# Shaping a minibinder against a macro domain

The target is a macro domain-containing protein.

Target sequence: MLKYKVGDLIEAVKSGEVNVFAHGCNCYCTMGSGIAPLIKEAFPKMYAADLKTEKGDKTKLGTCTVAFLNDGSLAGFNLYSQYGYNRRKQGLRDLDYNALYDSMVEMKKLLQSYTDGPMDIYRIGFPKLGAGLAGGDWNVIEAMIKSIFHDCDVTVYILPEKK

Starting binder: MTENEKKLVEQKERLQKQIKTTEDKEIKKLAKKMDKTVDKVLNGDDVKKSAKKILKLLKKLFEKNSPSDVLKTAIKILNLAEDRRDE

Here is the predicted structure of the unmutated complex.
Amino acid sequence: MLKYKVGDLIEAVKSGEVNVFAHGCNCYCTMGSGIAPLIKEAFPKMYAADLKTEKGDKTKLGTCTVAFLNDGSLAGFNLYSQYGYNRRKQGLRDLDYNALYDSMVEMKKLLQSYTDGPMDIYRIGFPKLGAGLAGGDWNVIEAMIKSIFHDCDVTVYILPEKK
Amino acid sequence: MTENEKKLVEQKERLQKQIKTTEDKEIKKLAKKMDKTVDKVLNGDDVKKSAKKILKLLKKLFEKNSPSDVLKTAIKILNLAEDRRDE
Repeated sequence: MLKYKVGDLIEAVKSGEVNVFAHGCNCYCTMGSGIAPLIKEAFPKMYAADLKTEKGDKTKLGTCTVAFLNDGSLAGFNLYSQYGYNRRKQGLRDLDYNALYDSMVEMKKLLQSYTDGPMDIYRIGFPKLGAGLAGGDWNVIEAMIKSIFHDCDVTVYILPEKK
Repeated sequence: MTENEKKLVEQKERLQKQIKTTEDKEIKKLAKKMDKTVDKVLNGDDVKKSAKKILKLLKKLFEKNSPSDVLKTAIKILNLAEDRRDE
């Protein structure tokens, strides 16, 4: 079941509201824009996992890396859903819809492999994956999440409007 | 033929095979609509409008819990159609 919450994904992770989280990643190990620098700051093991991959390797598209945090009770996923990060400067989309879909399927398979029990033990937090700077259509991305994680407890976190 | 056009033709052919094996009438109808919309993209007519239609059809295919092979083909078609729109 997918829910929306006005709130900060990083605070939800720190508080234990979610035990799984993910964000979209480019293939260049930058973590330089969007939510990525905040994840890098708050959860350095996420960037460490990203750095174990080859910078600029296109074969990363559609895969993910995972960091285990809090003695293994928390898992964070780097979803390789875009190759670069500069197409948006020309008004073009950085998001690769195939790569996002495939990376989430891989994430789901990994989560399934960690348990023999029901999948609703995973309280998954997502930002609006791929819809911000990456330029994807949230309606399609939401449909992907609902399809792949239908049996998980999913929350999409939306930052409050600045007043 | 451009690389985008070759890949789009390949995905259209995969979709046609999937339509033949799809039993659910509504999923088959949605997939047939996508197949016809891909023709408009390939012909270069109304590519922006056709890419929007492909996006709407893909959302409906997800809502109907379509088989994963149909969904993967439809996602590739969307990527290729949006790439062609942007060229």

All structures and all gains, losses and ties described here are computed estimates, not measurements.

## Charged side chains on helices 3 and 4

Trial 1 makes the mutation K59V on binder helix 3, where the lysine rests against target N139. Against the current lead, here the starting binder, the variant is predicted to lose on affinity. It cannot be placed reliably on the target, so contacts offer no explanation. K59 stays.

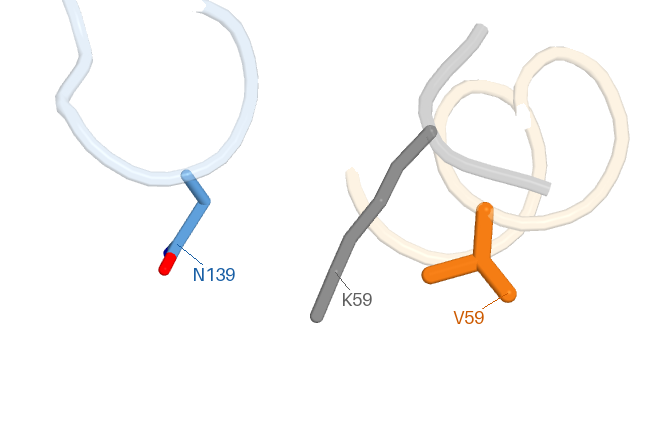
K59V overlaid on the earlier design's pose beside target N139, with the old side chain gray, the new one orange and the target blue. Only one of the repeated predictions is pictured each time, with dashes for its possible hydrogen bonds; some don't hold up in repeat predictions, and the text doesn't count them.

Trial 2 tests E82Y on helix 4, where the glutamate lies against target R93 and forms a salt bridge with it. The mutation seems to leave predicted complex formation about the same and is not kept. The salt bridge may be dispensable, but the pose is too uncertain to show what tyrosine does instead.

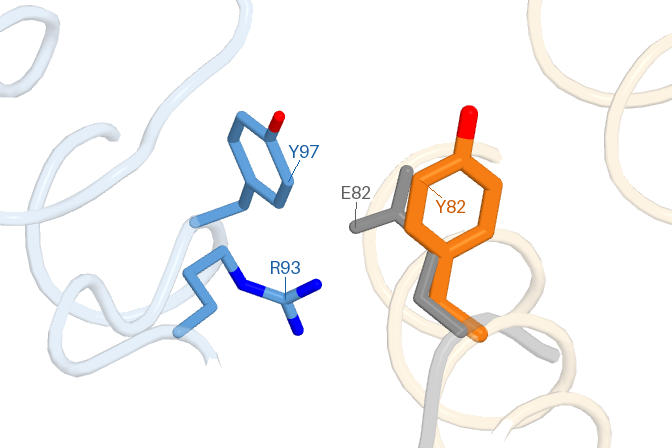
E82Y with target R93 and Y97.

Trial 3, K59Y, puts an aromatic ring in place of the lysine touching target N139. With this mutation, the binder is expected to bind less strongly, so K59 again stays. No dependable pose emerges, leaving the cause open.

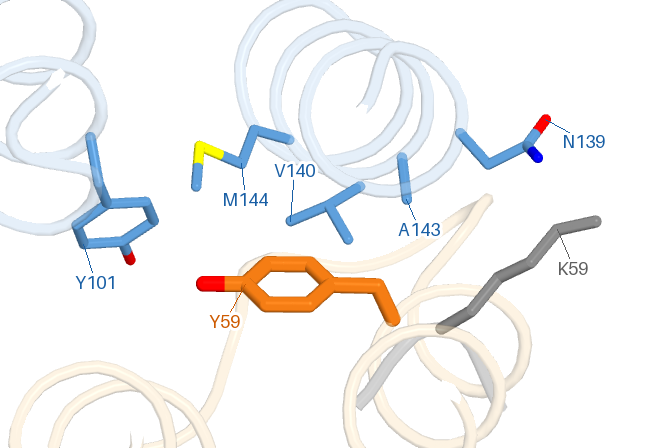
K59Y with target Y101, N139, V140, A143 and M144.

Trial 4, R84V, changes a helix 4 arginine that has no stable contact with the target. With it applied, predicted binding is greatly enhanced, and the variant becomes the current lead. Valine makes no stable contact either, so the interface contacts do not explain the gain.

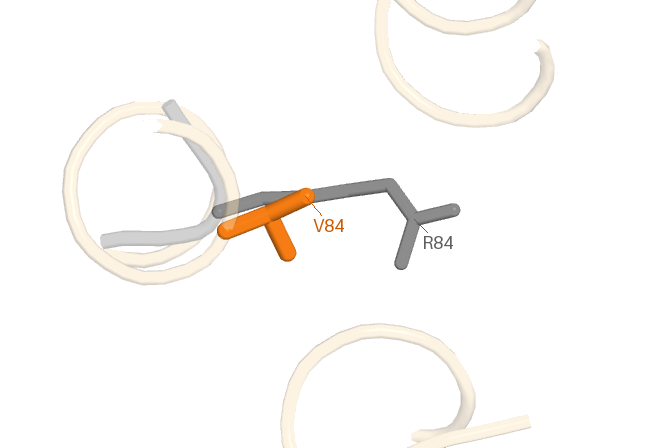
R84V, with no target residue near enough to draw.

Trial 5 adds S68K on helix 4, where the serine has no persistent partner on the target. Predicted affinity rises, and the mutation joins R84V in the current lead. The lysine just grazes target Y101. Its longer reach, or a greater tendency than serine to form helix, may account for the benefit.

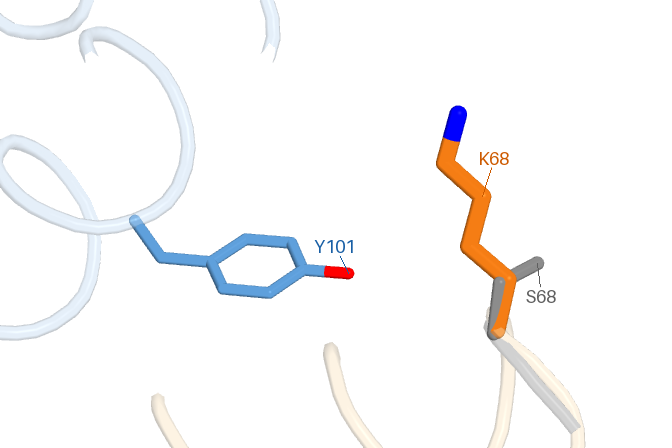
S68K with target Y101.

## The nonpolar patch around target V140 and M144

Trial 6 tests F62W on helix 3, where the phenylalanine nestles among target Y101, A143, M144 and S147. Against the current lead, the variant loses heavily on predicted affinity and is dropped. Its pose is unresolved, though one plausible reading is that the larger indole ring cannot fit the space that phenylalanine occupies.

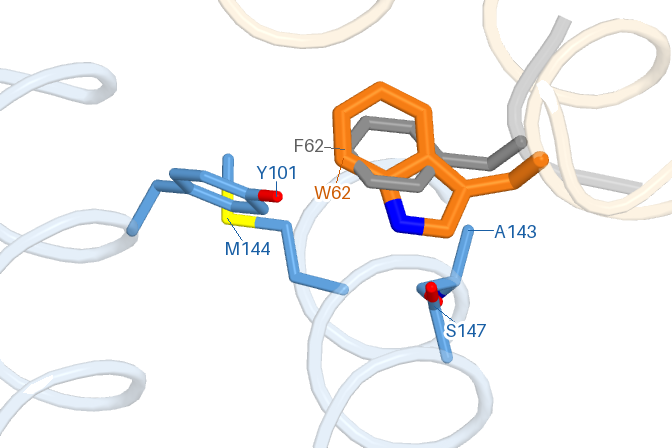
F62W with target Y101, A143, M144 and S147.

Trial 7, L55A, shortens a helix 3 leucine that leans on target D137 and V140. In the predictions this favors complex formation, and the current lead now carries L55A, S68K and R84V. Alanine only brushes those two residues, while binder N79 gains packing against target D96. Removing nonpolar bulk beside the charged D137 may let the helices settle more comfortably.

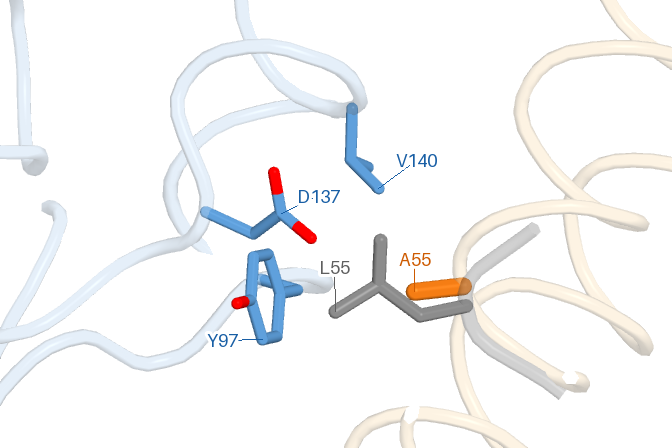
L55A with target Y97, D137 and V140.

Trial 8, F62D, puts a small acidic side chain in place of the ring that contacts target Y101, A143, M144 and S147. This binder is expected to bind far less strongly, so F62 stays. Aspartate touches A143 and hydrogen bonds to S147 and the M144 backbone. Elsewhere, binder L71 meets target Y101, and binder K76 loses its packing on target N98. The new hydrogen bonds probably cannot repay the cost of losing the ring and stripping water from a charge in a largely nonpolar site.

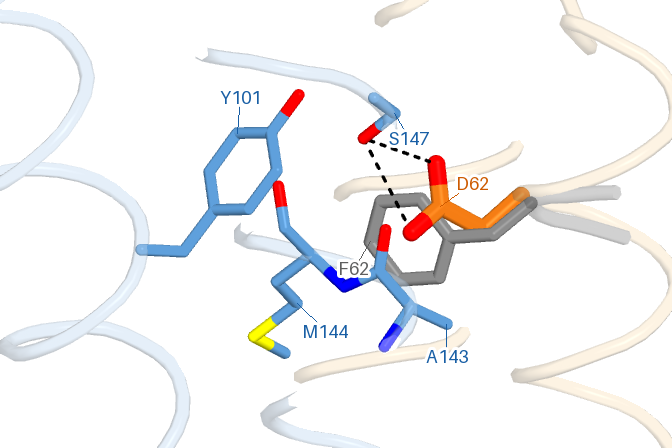
F62D with target Y101, A143, M144 and S147.

Trial 9 makes L78N on helix 4, where the leucine sits against target Y97 and V140. Modelled binding is reduced, and the leucine is retained. Asparagine scarcely reaches either partner. Binder E82 gains a hydrogen bond to target Y97, but binder N79 loses its hold on target D96, and binder K76 its packing on target N98. A polar amide likely covers this patch poorly and unsettles the neighboring contacts.

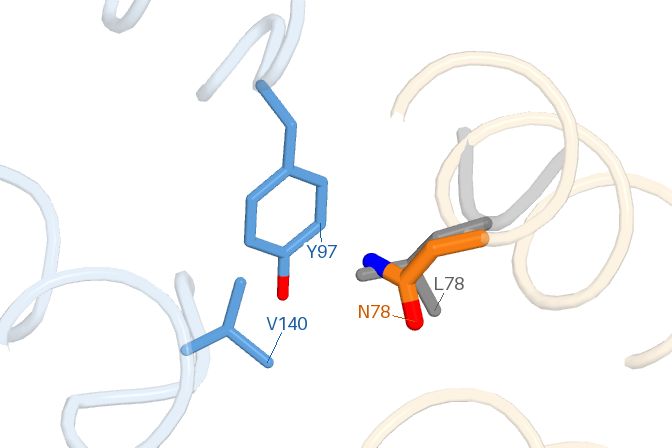
L78N with target Y97 and V140.

## The polar contacts and the flanks of the interface

Trial 10 tests N79L on helix 4. The asparagine hydrogen bonds to target R93, D96 and the Y97 backbone, and also packs against D96 and Y97. With N79L, predicted affinity falls, so N79 stays. Leucine preserves that packing but none of the hydrogen bonds, and binder E82 loses its packing against R93. Since the two side chains are similar in size, the polar group seems to be what matters.

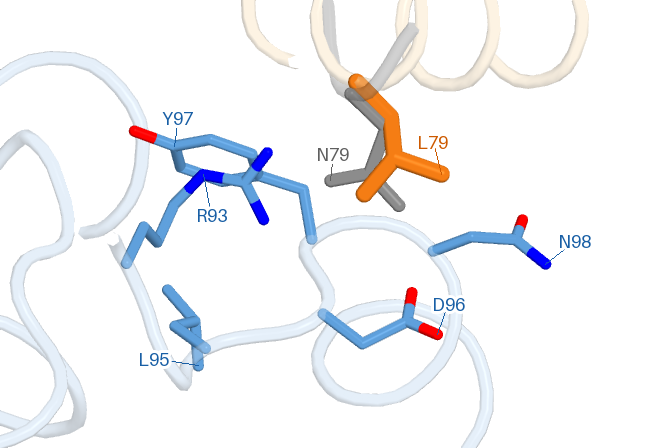
N79L with target R93, L95, D96, Y97 and N98.

Trial 11, K68E, reverses the charge of a side chain that lightly touches target Y101 and V105 in the current lead. The variant roughly ties on predicted affinity, and K68 is kept. Glutamate makes the same glancing contacts. The earlier gain over serine is therefore unlikely to depend on positive charge, whereas length or helix preference would fit both replacements.

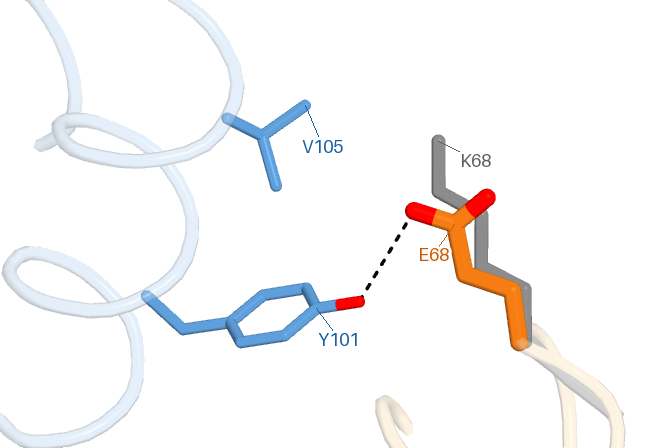
K68E with target Y101 and V105.

Trial 12 applies K59V to the current lead, in which the lysine only skims target N139 and A143. Predicted complex formation seems essentially unaffected, and the mutation is not adopted. Valine packs against target N139, V140 and A143, but packing is lost between binder L58 and target V140, and between binder N79 and target D96. These changes may cancel. The contrast with trial 1 suggests that a mutation's effect depends on the sequence around it.

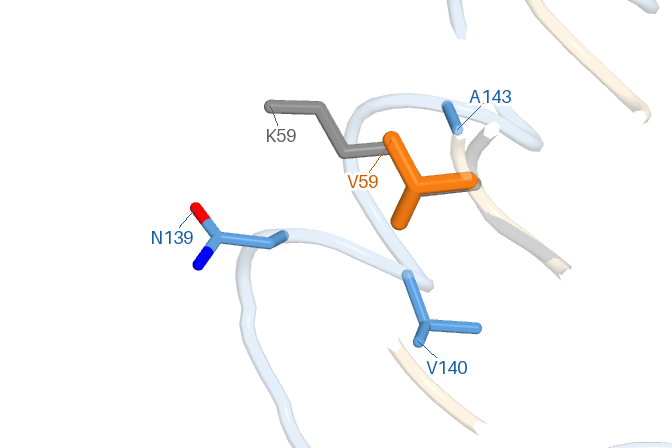
K59V with target N139, V140 and A143.

Trial 13, V70I, slightly enlarges a helix 4 residue with no lasting target contact. The binder is expected to bind about as strongly as before, and V70 stays. Isoleucine does not engage the target either, consistent with a conservative change outside the interface.

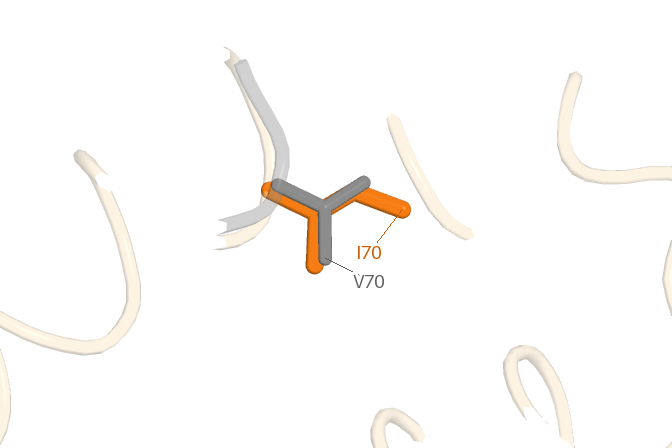
V70I, with no target residue close enough to show.

## Helix 4 and the target loop around R93

Trial 14, N79Q, lengthens the amide side chain at the position that bonds to target R93, D96 and the Y97 backbone. Predicted binding is roughly maintained, and the current lead keeps N79. Glutamine retains the hydrogen bonds to D96 and the Y97 backbone but not those to R93. Binder E82 gains a hydrogen bond to Y97 and loses packing on R93, while binder K76 loses packing on target N98. Taken with N79L, this suggests that the bonds to D96 and Y97 are the ones to preserve.

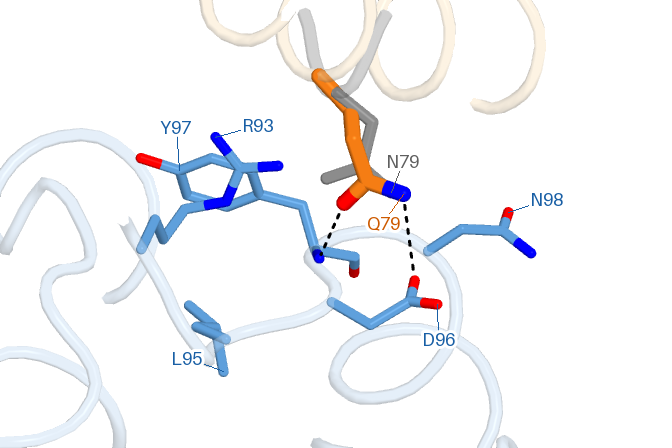
N79Q with target R93, L95, D96, Y97 and N98.

Trial 15, D83Q, replaces an aspartate that forms a salt bridge with target R93. Computed affinity falls, so D83 is retained. Glutamine makes only faint contact with target R87 and R93. Binder D86 picks up a salt bridge to R87, which apparently does not make up for the lost charge pair.

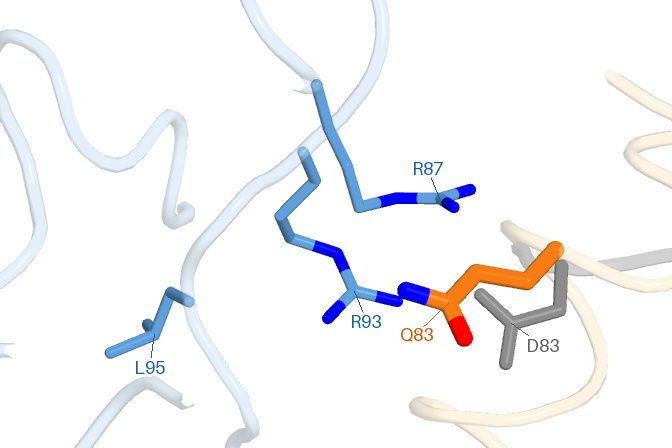
D83Q with target R87, R93 and L95.

Trial 16, D86N, neutralizes an aspartate resting against target L92. Against the current lead, the variant loses on predicted affinity and is set aside. Asparagine still contacts L92, and binder D83 gains a salt bridge to target R87, so the contacts do not account for the loss. Negative charge near the target's arginines may help at longer range.

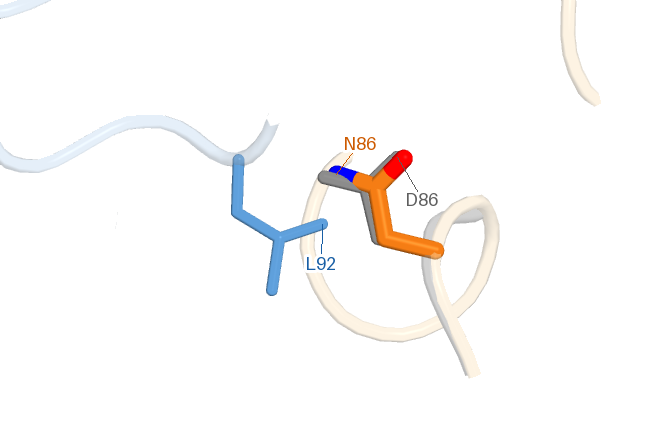
D86N with target L92.

## What this target wants from a binder

The best design carries L55A, S68K and R84V. It is predicted to bind far better than the starting binder, with a confidently modelled interface.

Final binder: MTENEKKLVEQKERLQKQIKTTEDKEIKKLAKKMDKTVDKVLNGDDVKKSAKKIAKLLKKLFEKNSPKDVLKTAIKILNLAEDVRDE

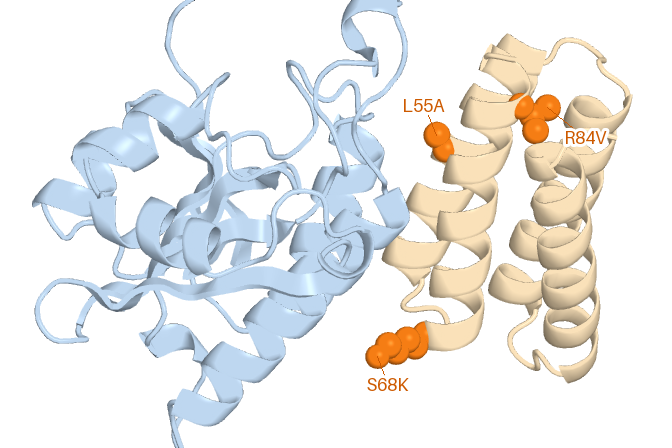
The final complex, with the target pale blue, the binder pale orange and the side chains changed by L55A, S68K and R84V as orange spheres.

The predictions favor a nonpolar center, with binder F62 against target Y101, A143, M144 and S147, and binder L78 against target Y97 and V140. Binder L58 and I75 extend this surface, while K72 pairs with target D102 and K76 contacts target N98, though none of these four is varied. Toward the target loop, the predictions favor an amide at binder position 79 that bonds to target D96 and the Y97 backbone, and aspartates at 83 and 86 near target R93 and L92.

Elsewhere on the binder, they prefer alanine to leucine at 55, a long side chain of either charge to serine at 68, and valine to arginine at 84, although 84 has no stable target contact. Position 82 tolerates tyrosine, and valine at 59 is at best neutral. The predictions argue most strongly against tryptophan or aspartate at 62, and also against tyrosine at 59, asparagine at 78, leucine at 79 and neutral amides at 83 or 86.